An arginine projected from a helix of the target, a heavy metal-responsive transcriptional regulator from Myxococcota, and met acidic side chains on an 84-residue minibinder. All structures and outcomes here were computed rather than measured, with each effect judged by comparing modelled interfaces.

Target: MGDGTFTIGTLARRAAVGVQTIRSSERTGLLPQPTRAKGGYRRYGDDAVARLQFVRHATQLGFTLAETKELLALRARQGAPCGTVRRRAEEKLAAIEQKLTELRELRDAVARLVRTCSGDTAVEHCSILAALGEPDTSKKGKSACPPQPRHPAPLPVSRASKRVNAASKTV

Starting binder: SIRSAIIAGLRGLNSFKELRQFIQELRDAGFSPAVQKIASQQLSDFEEDDDDDDDDDNSDSFWFQRQFVQHELEEALKKAEDDQ

The predicted pose of the binder on its target:
């Protein structure tokens, strides 16, 4: 029997996000400030669920939060031309294609290392570890821009939940 | 640079627990008033205890929140650089 509004805890469950994410969304302007009910607690409607889902989907496609905020502003303008949205999407597609090329090159390099190691030896004889320890490369700098791997600092943080980002590590 | 190291450290985190600890370290390190403000706001959000604990290790929820933290930190770090 709700009046079409619900609490922050219910919003978190319906949008499948944490309460801290809802608060961050309000602070950054991606979610409008909610109305307050008697007792001062926040009230949300179904539009908040849809908006959080939109933001999550956009960020999953690689849009930054700043870019997502611009998309939301364009959507709110009645009659706004879709050409601006299309252009932003085309820019993301180009960035994705470049990342696919970089990942393909990384995959090929790792595959070559795997083929050189049978896996039946002790680590002291591992060709993969030996190849990683070699100091120099010949100057085969095909215009592939070798430094494009994000210089990700090899962080002390566990990699258990970053399956995709683990593949971007270059040695 | 300090900015690049902070963002790289953030991107390497894998859980809400690690994220909270990282933000506490940023607040305590005293990089700039803008960074301290964002860190304090984020930590205040973690103090809410309204049944959101069961999803703390949900990878989708964590990665989504990390996007917001990164966004706010990048803005605060740019402001600190511009003020110099």
């Amino acid at each position: 029997m709700g009046d079409g509004t619900f609490t922050i805890g219910t919003l978190a469950r319906r949008a499948a996000v944490g309460v801290q994410t809802i608060r961050s969304s309000e602070r950054t302007g991606l979610l409008p400030q909610p109305t307050r009910a008697k007792g001062g607690y926040r009230r949300y409607g179904d539009d908040a669920v849809a908006r959080l889902q939109f933001v999550r989907h956009a960020t999953q496609l690689g849009f930054t939060l700043a870019e997502t905020k611009e998309l939301l502003a364009l959507r709110a303008r009645q009659g706004a031309p879709c050409g601006t949205v299309r252009r932003r999407a085309e820019e993301k597609l180009a960035a994705i294609e470049q990342k696919l090329t970089e990942l393909r090159e990384l995959r090929d390099a790792v595959a070559r290392l795997v083929r050189t190691c049978s896996g039946d030896t002790a680590v002291e004889h591992c060709s993969i570890l030996a190849a990683l320890g070699e100091p120099d490369t010949s100057k085969k700098g095909k215009s592939a821009c070798p430094p494009q791997p994000r210089h990700p600092a090899p962080l002390p943080v566990s990699r258990a939940s970053k399956r995709v980002n683990a593949a971007s590590k270059t040695v | 640079s300090i900015r690049s190291a902070i963002i790289a450290g953030l991107r390497g985190l894998n859980s809400f627990k690690e994220l909270r600890q990282f933000i506490q370290e940023l607040r305590d390190a005293g990089f700039s008033p803008a960074v301290q403000k964002i860190a304090s706001q984020q930590l205040s959000d973690f103090e809410e205890d309204d049944d959101d604990d069961d999803d703390d290790d949900n990878s989708d929820s964590f990665w989504f929140q990390r996007q917001f933290v990164q966004h706010e930190l990048e803005e605060a770090l740019k402001k600190a650089e511009d003020d110099q």

That arginine, R27, formed salt bridges with the binder's D45 and E72, while the binder's F64 and F68 lay against a largely nonpolar stretch of the target. Each candidate was built on the incumbent, the best design so far, and compared with it.

N14D+D45Y+S61N was a poorer predicted binder than the start. Tyrosine, in the binder's third helix, still lay against the target's Q20 and R23, but offered R27 a hydrogen bond in place of a salt bridge. D14 lost touch with the target's K162, and N61 settled against its V17. The missing charge pair may have mattered, but was not isolated.

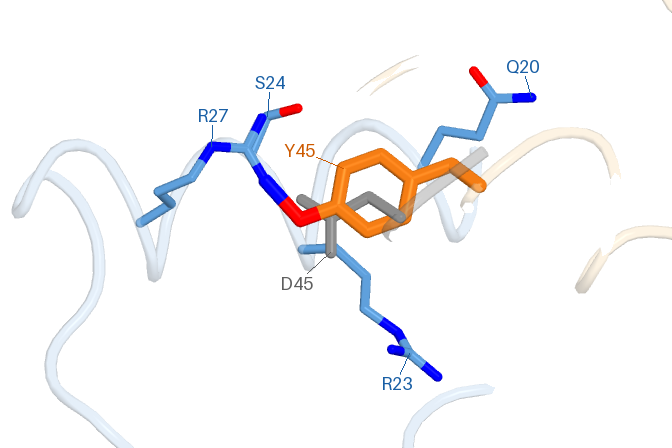
D45Y beside the target's Q20, R23, S24 and R27, with the old side chain gray, the new one orange and target residues blue. Dashes in these pictures mark polar contacts in a single prediction; the text goes by what most predictions agree on, which may be fewer bonds.

Q65H gave a better predicted binder and became the incumbent. In the fourth helix, glutamine had touched the target's Q20 and hydrogen-bonded to T21 and S24. Histidine kept a bond to T21 and rested against both Q20 and T21. Its flat ring probably fitted well enough to outweigh the lost hydrogen bonding.

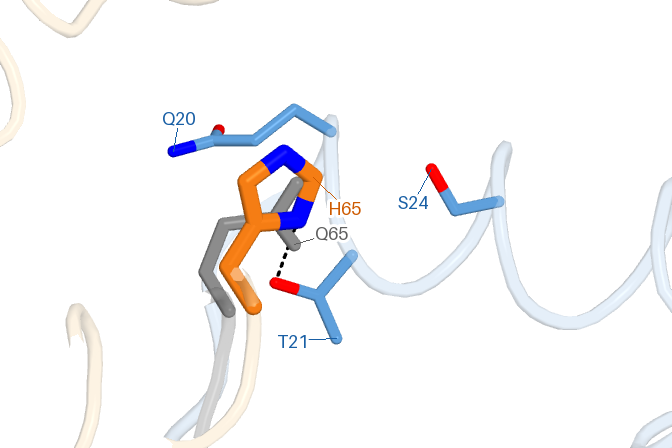
Q65H with the target's Q20, T21 and S24.

D49Y+F68I+H71T left predicted binding about level and was set aside. Isoleucine retained the target's S24, L30 and L65 but lost T21 and S25, while Y49 and T71 made only glancing contact. New hydrogen bonds in the shifted pose, from binder Q41 to target R27 and binder D45 to target S24, may have compensated.

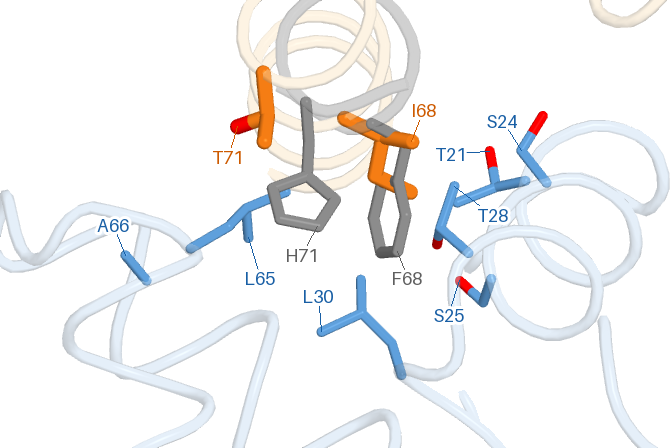
F68I+H71T with the target's T21, S24, S25, T28, L30, L65 and A66.

G12K made no appreciable difference and was not kept. Neither residue at this first-helix position held a steady contact with the target.

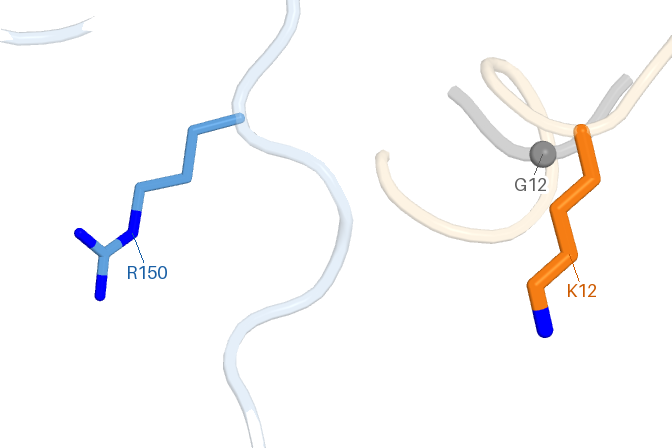
G12K with the target's R150.

Q42R+F64A+R66N was a far poorer predicted binder, and could not be placed reliably on the target. Binder Q42 had hydrogen-bonded to the target's S24, and F64 had covered its V17, T21, V55 and R56; binder R66 had no stable partner. Losing the ring was a plausible cause, though an arginine introduced near the target's R27 could also have contributed.

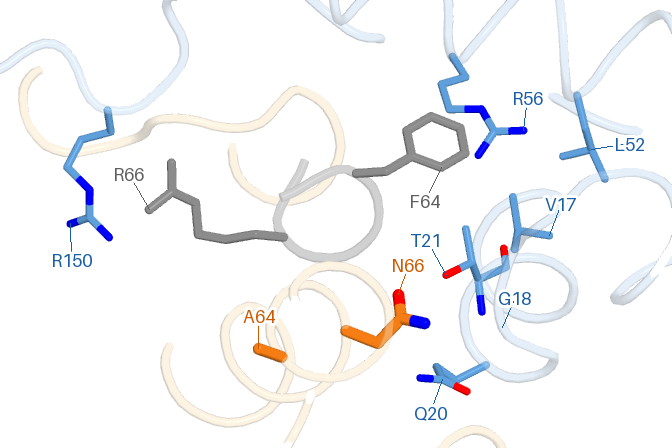
F64A+R66N laid onto the earlier pose, with target residues including V17, T21, L52 and R56.

R11K+F68V also yielded a much poorer predicted binder. Position 11 stayed out of steady contact, while valine lost the target's T21 and S25 and kept S24, L30 and L65. It may have filled the space too loosely, but isoleucine had kept the same partners without an overall penalty, so contacts alone did not explain the drop.

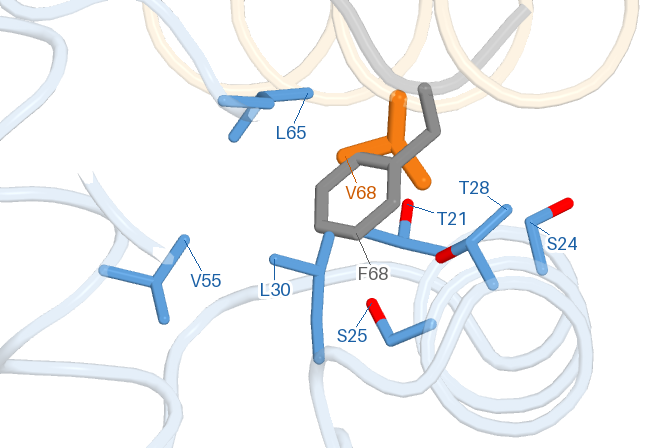
F68V with target residues including T21, S24, S25, L30 and L65.

W63Y was an equivalent predicted binder, and the incumbent stood. The fourth-helix tryptophan had only grazed the target's R159, and tyrosine found no lasting partner, so little appeared to be at stake.

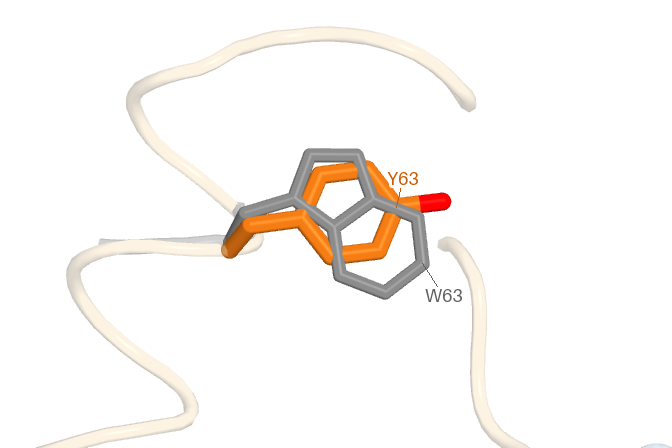
W63Y, with the old binder laid onto the new pose and no target residue near enough to draw.

E48T likewise changed the prediction little and was dropped. The third-helix glutamate had formed a salt bridge with the target's R23, which threonine scarcely reached. That pair seemed dispensable, perhaps because water competes well for exposed charges.

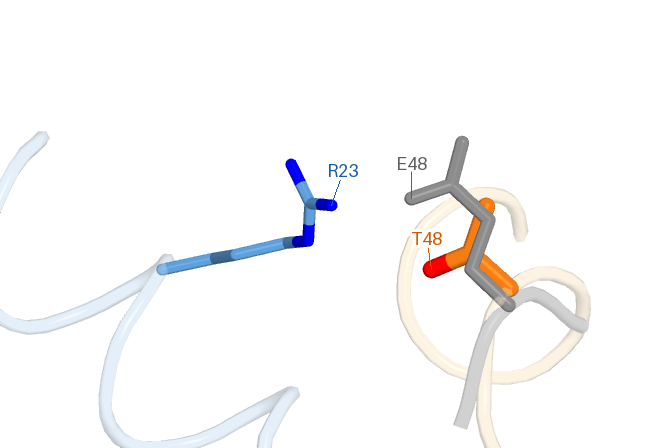
E48T with the target's R23.

F46L+D49A produced a better predicted binder and was carried forward. In the third helix, phenylalanine had merely brushed the target's Q20, and aspartate had lain against its V19. Both new residues packed against Q20, and binder E72 regained packing on the target's R27. Smaller nonpolar side chains may have let the helix sit more snugly, although neither replacement was tested alone.

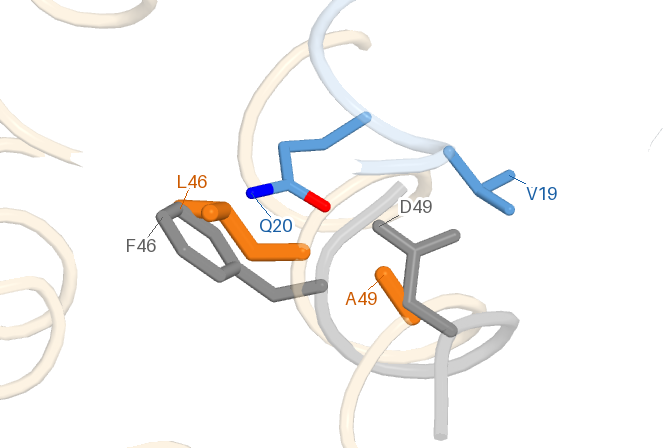
F46L+D49A with the target's V19 and Q20.

With D52E, predicted binding was essentially unchanged, and the incumbent remained. The longer side chain, late in the third helix, kept its charge and still had no steady target contact.

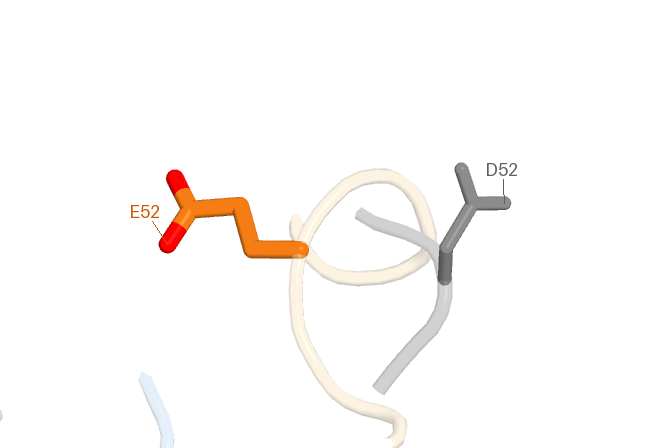
D52E, with the old binder laid onto the new pose and no target residue within drawing range.

F16N+D54Q was a comparable predicted binder and was not adopted. Asparagine in the second helix only skimmed the target's Q20, on which phenylalanine had rested, and loop position 54 remained unengaged. The ring's contact appeared to be peripheral.

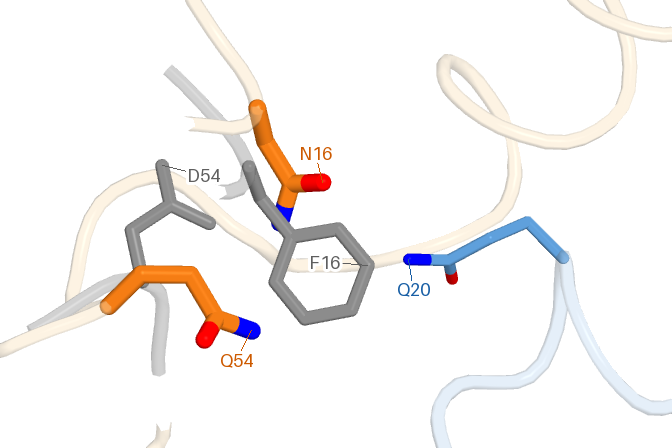
F16N+D54Q with the target's Q20.

Q67L was neither a better nor a poorer predicted binder, and was left behind. This fourth-helix position moved from the target's L65 to its T59. As the pose shifted, the binder's N14 and E48 gained contacts while its W63 and H71 lost some, apparently an even trade.

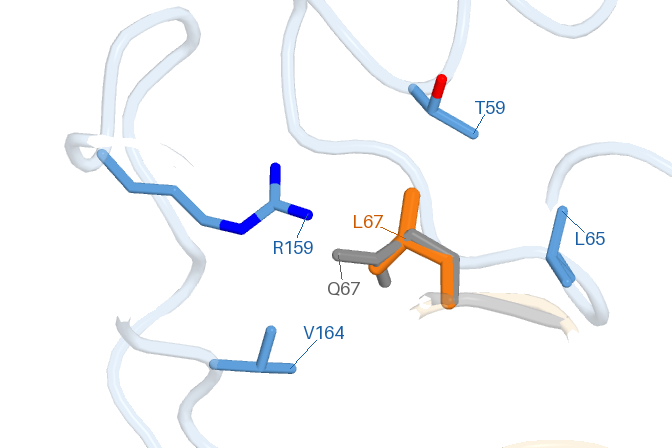
Q67L, with the old binder laid onto the new pose, beside the target's T59, L65, R159 and V164.

F68Y+E72I made a far poorer predicted binder, with no dependable pose. The phenylalanine had nestled among the target's T21, S24, S25, L30 and L65, and the glutamate had paired with its R27. A hydroxyl may have crowded that hollow, and isoleucine could not supply a salt bridge; either might have been responsible.

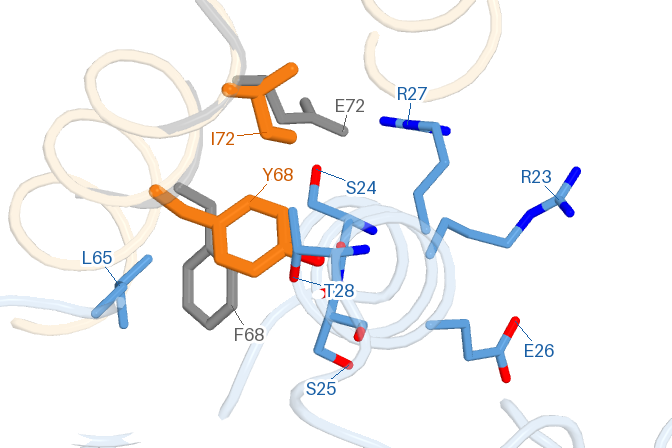
F68Y+E72I laid onto the earlier pose, with target residues including S24, S25, R27, T28 and L65.

For Q41Y+F64E, the result was again a much poorer predicted binder whose placement was uncertain. Binder Q41 had leaned on the target's R27. Glutamate at 64 would have brought a charge to the target's V17 and V55, probably a costly place to shed water even with R56 nearby, though the tyrosine's share was unknown.

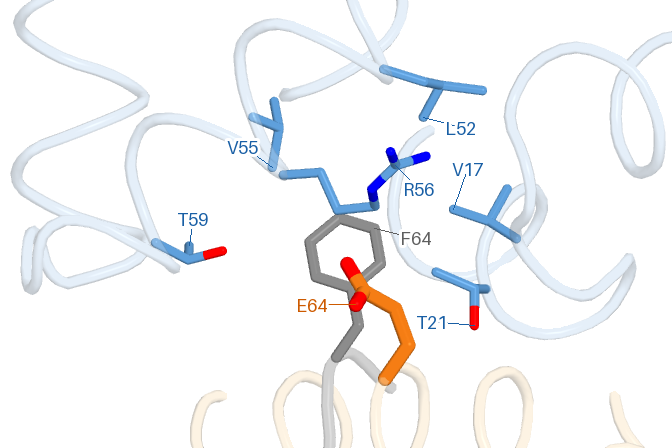
F64E with the target's V17, T21, L52, V55, R56 and T59.

Q41E+Q42H+F64L proved a similar predicted binder and did not displace the incumbent. E41 added a salt bridge to the target's R27, while H42 gave up the hydrogen bond to its S24. Leucine kept the target's T21 and R56 and reached T59, and binder F68 took over contact with V55. Set beside alanine and glutamate, this suggested that position 64 needed nonpolar bulk, though not necessarily a ring.

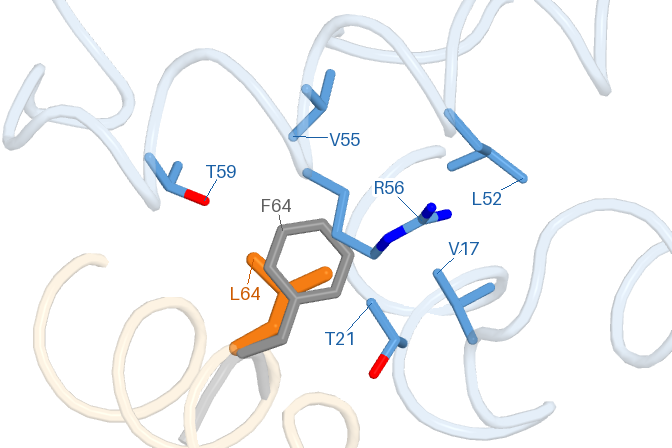
F64L with the target's V17, T21, L52, V55, R56 and T59.

D52E+D53G+D54Q was a better predicted binder and became the incumbent. None of these aspartates, where the third helix ran into a loop, had held a steady contact. Now E52 and Q54 closed on the target's V19, as did binder E48, though binder Q67 lost the target's L65 and binder H71 its A66. Since D52E and D54Q had brought no gain in earlier candidates, glycine's flexibility or the reduced negative charge may have let the loop approach. D53G was never tested alone.

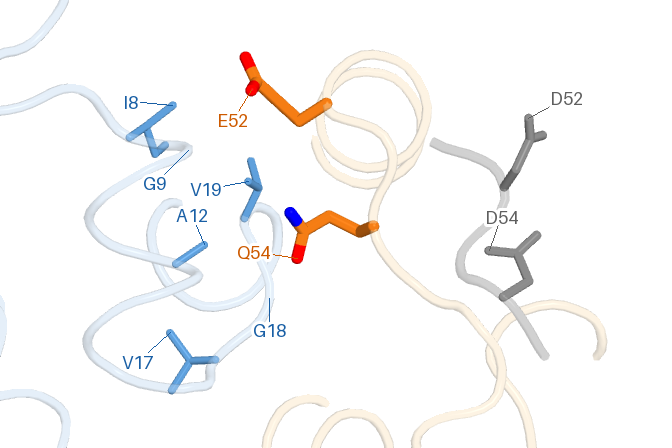
D52E+D54Q, with the old binder laid onto the new pose, beside the target's I8, G9, A12, V17, G18 and V19.

The best design overall carried F46L+D49A+D52E+D53G+D54Q+Q65H. It was a far better predicted binder than the start, with a confidently modelled interface.

Final binder: SIRSAIIAGLRGLNSFKELRQFIQELRDAGFSPAVQKIASQQLSDLEEADDEGQDDDNSDSFWFHRQFVQHELEEALKKAEDDQ

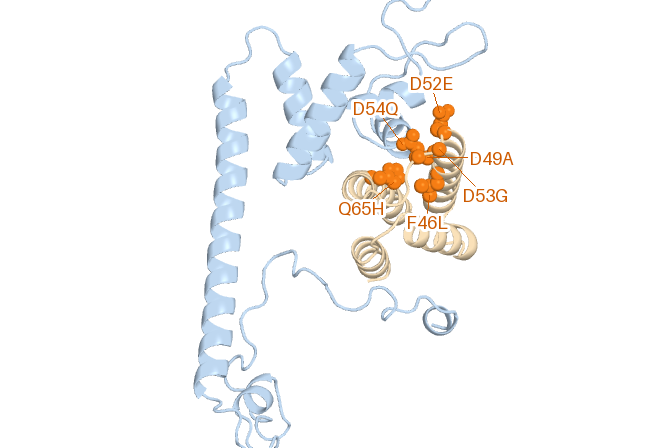
The final complex, with the target pale blue, the binder pale orange and side chains differing from the start as orange spheres.

The predictions favored large nonpolar side chains at binder positions 64, over the target's V17, T21 and V55, and 68, against its L30 and L65. Phenylalanine served at both, while leucine at 64 and isoleucine at 68 were tolerated alongside other replacements. They also favored histidine at binder position 65 against the target's Q20 and T21, leucine at 46 with alanine at 49, and glutamate, glycine and glutamine at 52 to 54 beside the target's V19. Acids at binder positions 45 and 72, facing the target's R27, appeared worth keeping. The choices to avoid, all inferred from combined replacements, were removal of those acids, alanine or glutamate at 64, and valine or tyrosine at 68.